The starting design is a 124-residue nanobody that sits against the strands and loops of an Arm DNA-binding domain-containing protein from Bacteroidales. All structures and binding outcomes here are computed predictions, not assay results.

Target: MSTTVNVVCYKSKVLKNNESPLMIRVCKDWKMKYQSLGISILPKYWDFKANKPTSKCPNKEYTERLIAEKVKVYTDKVIGFKSQEKNLQQLL

Starting binder: EVQLVESGGGLVRAGGSLRLSCAASLRSRLLENDLVGWFRQDPGKEREFVAAIFWGEGSTSYPDSVKGRFTISKDNARNAVYLQMNNLKPEDTAVYYCAVNRPSRDGSTTYDYWGQGTQVTVSS

This is the structural model for those sequences.
């Protein structure tokens, strides 16, 4: 199983405002690790198959930019590589 | 906590096909963030990863040794996963185990649950 990195809405956890946290999921072989992005979304505005906000998400473009910024902070902090896919196999 | 029951194993000639089934039973419904998969093991050897599927999103993964020959799929209504094994070879002979890797509520750790295994034997 190659290493994958995805942004996921962690629906099993519900915060005070009824939102669920967005997390980075790193998966290599049978091992998963989740890291919070520090942001949240209502699950009804998350497309769980595509792992991105739905077309009905309020301020969708801003939310997508915020997600991308948070992912970049995470990858720069723990992975400073030219090709994230190729080098992420060692992250676990 | 998660109870897994495999079925569909048996004896088949090289080049043949088998379909394995794994059902999660009782109170053990598969959850959105579960990773469900198949492993295999020969006596005296380490357990080998064969296939995985994320229960919620449905994305799959395979090692090179089975890619193109084996396909994992799911059926949400039956709370089950399947392994379609085509073009079987004698080296595919093993006990096949269904497994679930379930993340904790906050995602900080994961738990493994294993079925009891089903024998697949491929004769030359």

Numbering is sequential along each chain. Binder Leu35, Phe39, Ala52, Ala99 and Asn101 surround target Trp30. CDR2 meets target Arg25, while CDR3 runs along target Tyr10 and Met32.

## Candidate 1

Problem: Val100 in CDR3 grazes target Trp30. Following Val100Ile, how does binding compare with the start?

Solution: Predicted binding is comparable. The larger isoleucine still only grazes the ring, so the starting design remains the current lead.

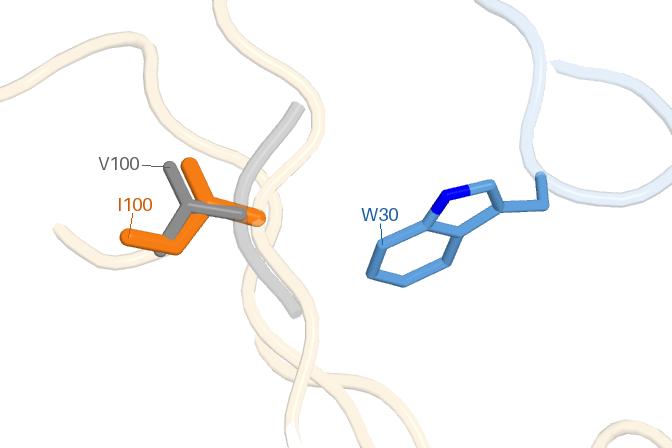
Val100Ile beside target Trp30, with the old side chain gray, the new one orange and target residues blue. Only one of the repeated predictions is pictured each time, with dashes for its possible hydrogen bonds; some don't hold up in repeat predictions, and the text doesn't count them.

## Candidate 2

Problem: Asp112 in CDR3 hydrogen-bonds to target Trp30. Might Asp112Glu bind more poorly?

Solution: No; it is predicted to bind better and becomes the current lead. Glutamate makes no steady target contact here, leaving the gain unexplained.

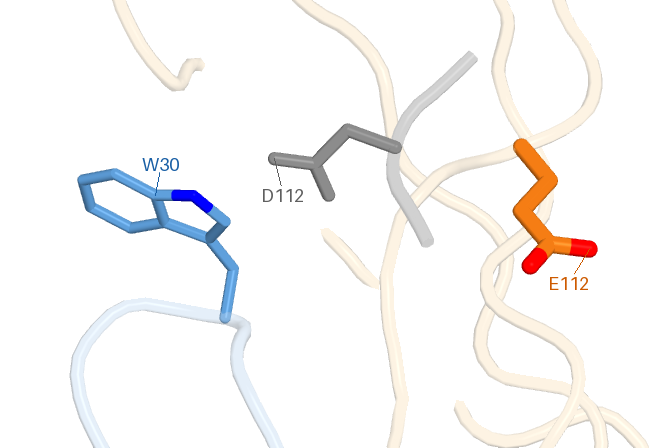
Asp112Glu beside target Trp30.

## Candidate 3

Problem: Glu57 in CDR2 salt-bridges target Arg25, touches Lys49 and hydrogen-bonds to Asn51. Glu57Asp: keep or toss?

Solution: Either; predicted binding is similar, and the current lead stands. The shorter acid retains those contacts, adding a backbone hydrogen bond with target Phe48 and packing against Asn51, while binder Leu35 leaves target Trp30.

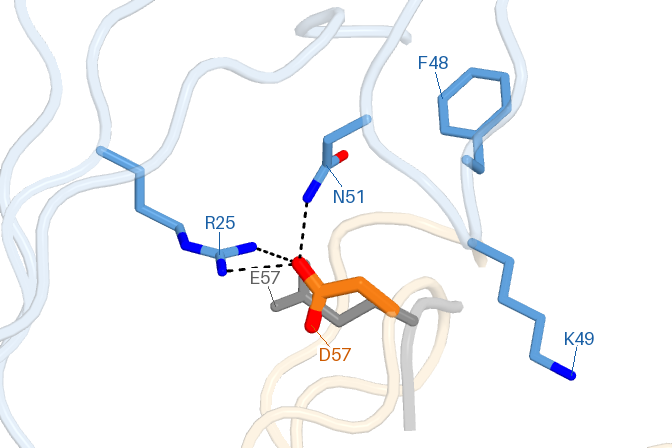
Glu57Asp with target Arg25, Phe48, Lys49 and Asn51.

## Candidate 4

Problem: Pro103 in CDR3 rests against target Tyr10, Met32 and Tyr34. How does Pro103Asp compare with the current lead?

Solution: Predicted binding is far worse, with no reliable placement on the target. Aspartate probably both loosens the loop and brings charge to a hydrophobic patch.

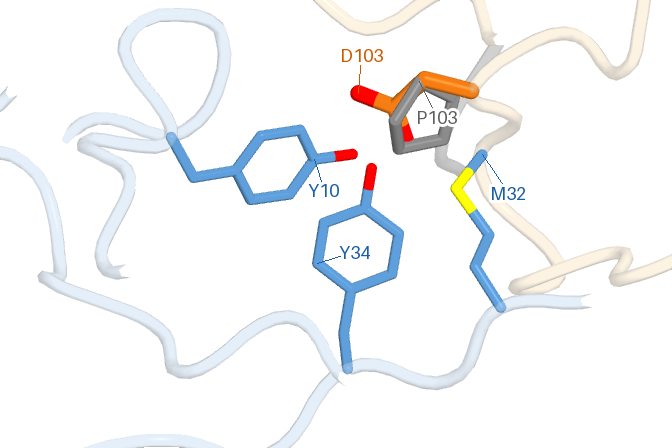
Pro103Asp with target Tyr10, Met32 and Tyr34.

## Candidate 5

Problem: In the current lead, CDR3's Asn101 touches target Met32. Might Asn101Met weaken binding?

Solution: No; better binding is expected, and the change is kept. Methionine contacts both target Trp30 and Met32, whose nonpolar surfaces probably suit its flexible, hydrophobic chain. Binder Ser61 also gains a hydrogen bond to target Asp29.

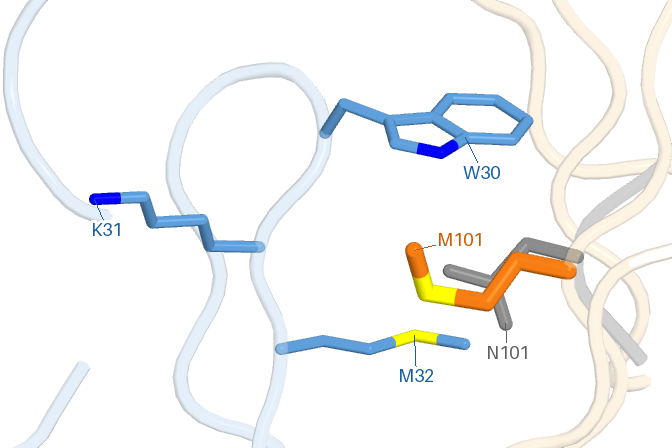
Asn101Met with target Trp30, Lys31 and Met32.

## Candidate 6

Problem: Ser61 in CDR2 hydrogen-bonds to target Asp29. Ser61Tyr: keep or toss?

Solution: Toss; predicted binding worsens. Tyrosine lies against target Met1 and Thr4 instead, and binder Asn33 loses two hydrogen bonds to the target backbone. The bulky ring may shift the binder's seating.

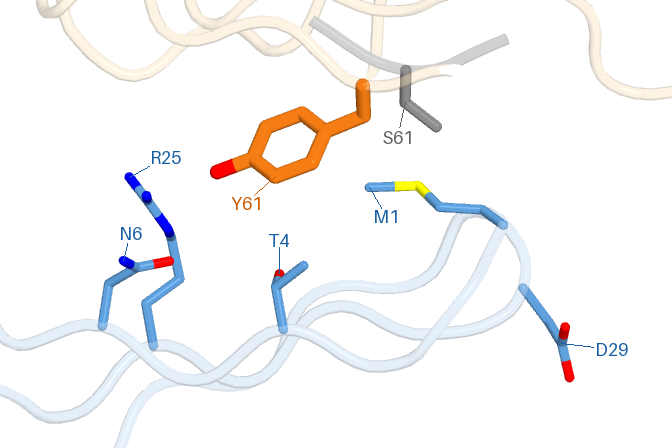
Ser61Tyr with target Met1, Thr4 and Asp29.

## Candidate 7

Problem: Phe54 in CDR2 covers target Arg25, Cys27 and Met32; binder Pro103 contacts target Tyr10, Met32 and Tyr34. Following Phe54Met+Pro103Ser, how does binding compare?

Solution: It is predicted to be far worse, and no dependable bound arrangement emerges. Losing both rings may cost packing and rigidity, but neither change can be blamed alone.

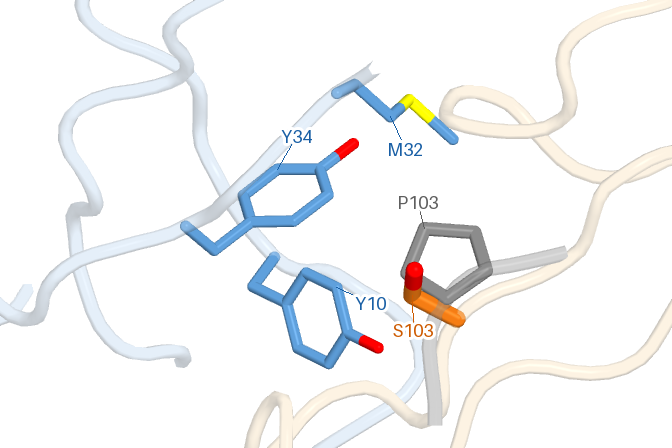
Pro103Ser, laid onto the earlier design's pose, with target Tyr10, Met32 and Tyr34.

## Candidate 8

Problem: In CDR3, Arg105 hydrogen-bonds to target Ser12's backbone, and Gly107 skims target Tyr10, Met23 and Tyr34. Might Arg105Phe+Gly107Tyr bind more poorly?

Solution: Yes, poorer binding is expected. Both rings reach target Lys13, and the tyrosine also covers Tyr10, Pro21, Met23 and Tyr34. However, binder Asn33 and Glu112 each lose a hydrogen bond present in the current lead, suggesting that the combined bulk disturbs the fit.

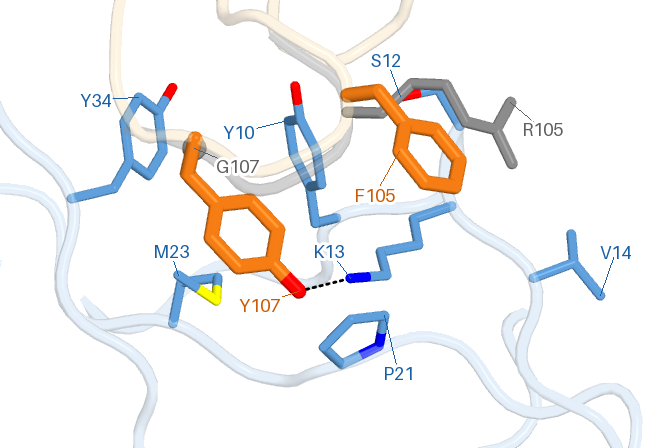
Arg105Phe+Gly107Tyr with target Tyr10, Ser12, Lys13, Pro21, Met23 and Tyr34.

## Candidate 9

Problem: Binder Arg105 still hydrogen-bonds to target Ser12's backbone. Arg105Ser: keep or toss?

Solution: Keep; predicted binding improves, giving a new current lead. Serine nestles against target Tyr10 and Lys13, with a backbone hydrogen bond to Tyr10. The loop may settle more favorably there.

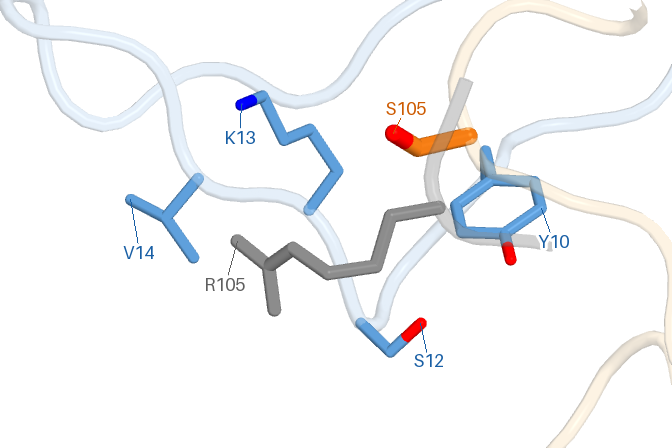
Arg105Ser with target Tyr10, Ser12 and Lys13.

## Candidate 10

Problem: Binder Phe54 lies across target Arg25, Cys27 and Met32. How does Phe54Asp compare with the current lead?

Solution: Computed binding is far worse. Aspartate salt-bridges target Arg25 but abandons Cys27 and Met32. A charge pair apparently cannot replace the ring's broad nonpolar contact.

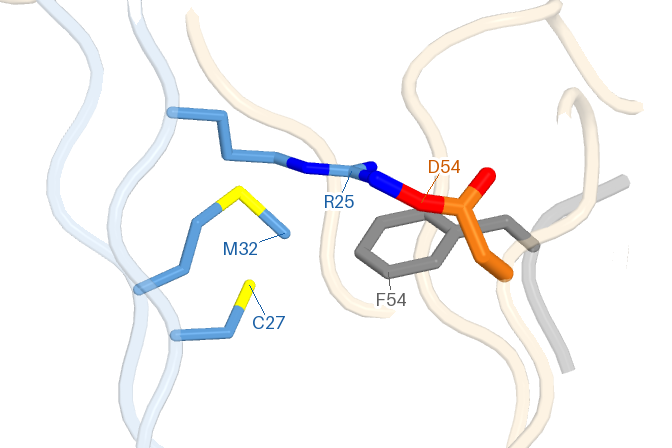
Phe54Asp with target Arg25, Cys27 and Met32.

## Candidate 11

Problem: Binder Glu57 bonds with target Arg25 and Asn51, while binder Ser105 meets target Tyr10 and Lys13. Might Glu57Asp+Ser105Tyr weaken binding?

Solution: No; similar binding is expected, and the current lead stays. Aspartate keeps both partners and adds target Lys49. Tyrosine retains serine's packing but loses its backbone hydrogen bond, so gains and losses may cancel.

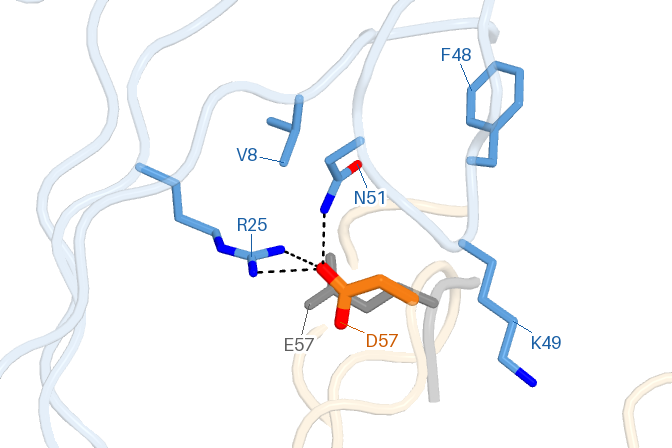
Glu57Asp with target Arg25, Phe48, Lys49 and Asn51.

## Candidate 12

Problem: Binder Ser61 hydrogen-bonds to target Asp29. Ser61Thr: keep or toss?

Solution: Either; modelled binding is about the same, and serine stays. Threonine only brushes target Asp29, suggesting that small size matters more here than the hydrogen bond.

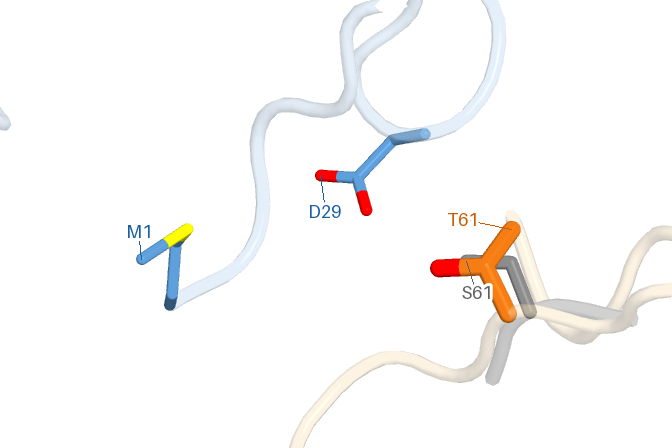
Ser61Thr with target Met1 and Asp29.

## Candidate 13

Problem: Binder Glu57 engages target Arg25 and Asn51, while binder Gly107 scarcely reaches target Met23 and Tyr34. Following Glu57Asp+Gly107Pro, how does binding compare?

Solution: Predicted binding is better, and both changes enter the current lead. Aspartate keeps its partners, touches target Lys49 and forms a backbone hydrogen bond with Phe48. Proline presses against target Tyr10 and Met23 and may stiffen CDR3. Glu57Asp alone was neutral earlier, which hints at proline, but proline is never tested separately.

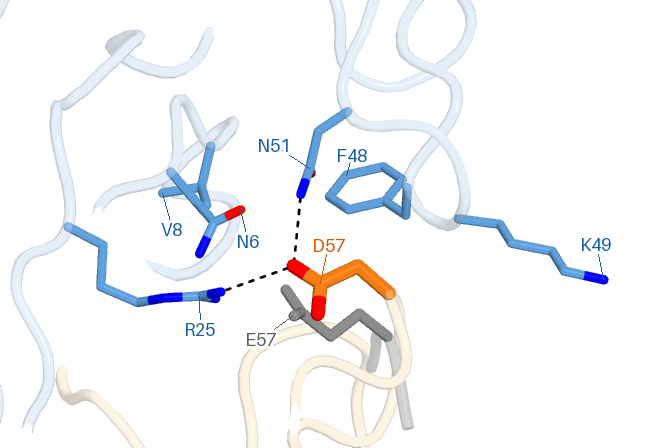
Glu57Asp with target Arg25, Phe48, Lys49 and Asn51.

## Candidate 14

Problem: Glu32 in CDR1 now salt-bridges target Lys11 and touches Phe48. Might Glu32Met bind more poorly?

Solution: Yes, poorer binding is predicted. The new methionine still touches target Phe48 but has no charge to pair with Lys11, which probably explains the decline.

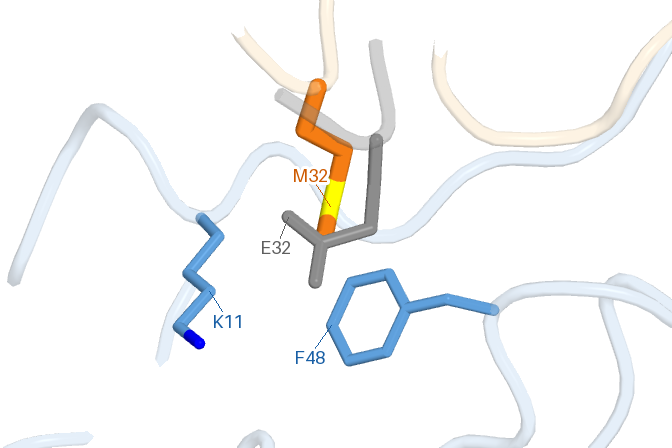
Glu32Met with target Lys11 and Phe48.

## Candidate 15

Problem: Binder Phe54 spans target Arg25, Cys27 and Met32. Phe54Val: keep or toss?

Solution: Toss; predicted binding falls sharply. Valine reaches only target Arg25, although binder Leu35 picks up the other two residues. Hydrophobicity without the ring's reach seems insufficient.

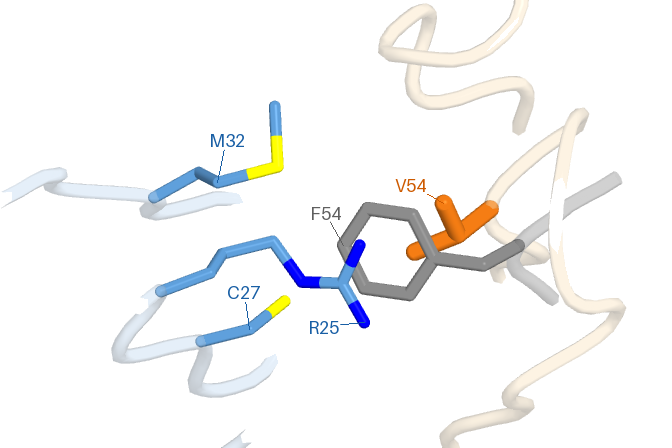
Phe54Val with target Arg25, Cys27 and Met32.

## Candidate 16

Problem: Gly56 in CDR2 lightly brushes target Phe48 and Lys49. How does Gly56Val compare with the current lead?

Solution: Far worse binding is expected. Valine leans on target Phe48, but binder Asp57 loses its backbone bond to that residue and binder Glu32 loses its salt bridge. The loop may need glycine's compactness or backbone freedom.

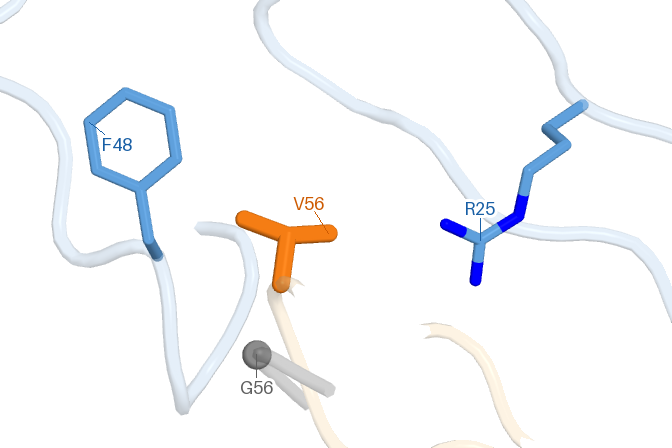
Gly56Val with target Arg25 and Phe48.

## Candidate 17

Problem: Binder Ser105 now only skims target Tyr10, Ser12 and Lys13. Might Ser105Met weaken binding?

Solution: Yes, weaker binding is predicted. Methionine reaches target Tyr10, Pro21 and Met23, but binder Pro103 loses its packing against that tyrosine and binder Glu32 its salt bridge. The long chain may crowd a patch that binder Pro107 already occupies.

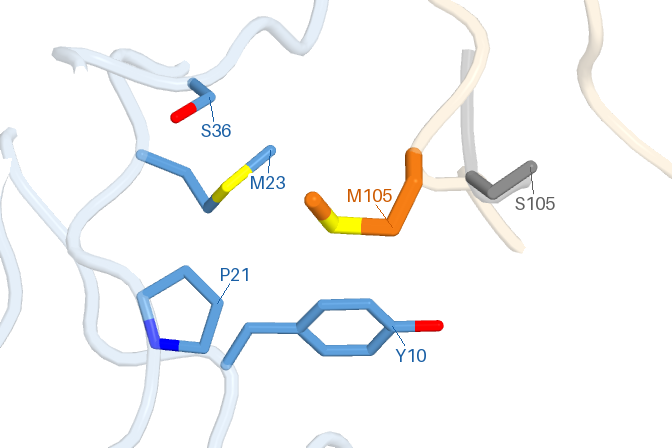
Ser105Met, with the old binder laid onto the new pose, beside target Tyr10, Pro21, Met23 and Ser36.

## What the target wants

The best design carries Glu57Asp+Asn101Met+Arg105Ser+Gly107Pro+Asp112Glu. It is predicted to bind far better than the start, with a confidently modelled interface.

Final binder: EVQLVESGGGLVRAGGSLRLSCAASLRSRLLENDLVGWFRQDPGKEREFVAAIFWGDGSTSYPDSVKGRFTISKDNARNAVYLQMNNLKPEDTAVYYCAVMRPSSDPSTTYEYWGQGTQVTVSS

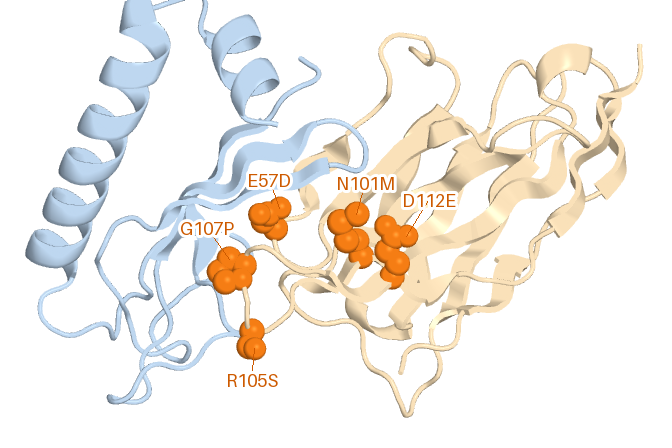
The final complex, with the target pale blue, the binder pale orange and side chains that differ from the start as orange spheres.

The predictions favor a nonpolar core: an aromatic ring at binder position 54 over target Arg25, Cys27 and Met32, and methionine at 101 joining binder Leu35, Phe39, Phe49, Ala52 and Ala99 around target Trp30. Against target Tyr10, they favor binder Pro103, a backbone hydrogen bond from Ser104, serine at 105 and, together with Asp57, proline at 107.

Around that core, they favor acids at binder positions 32 and 57, facing target Lys11 and Arg25 respectively, along with glutamate at 112, glycine at 56 and a small residue at 61. They argue against replacing binder Phe54 or Pro103, adding bulk at 56, placing a ring at 61, or crowding 105 and 107 together. Extra contacts do not reliably improve predicted binding when they disturb existing ones.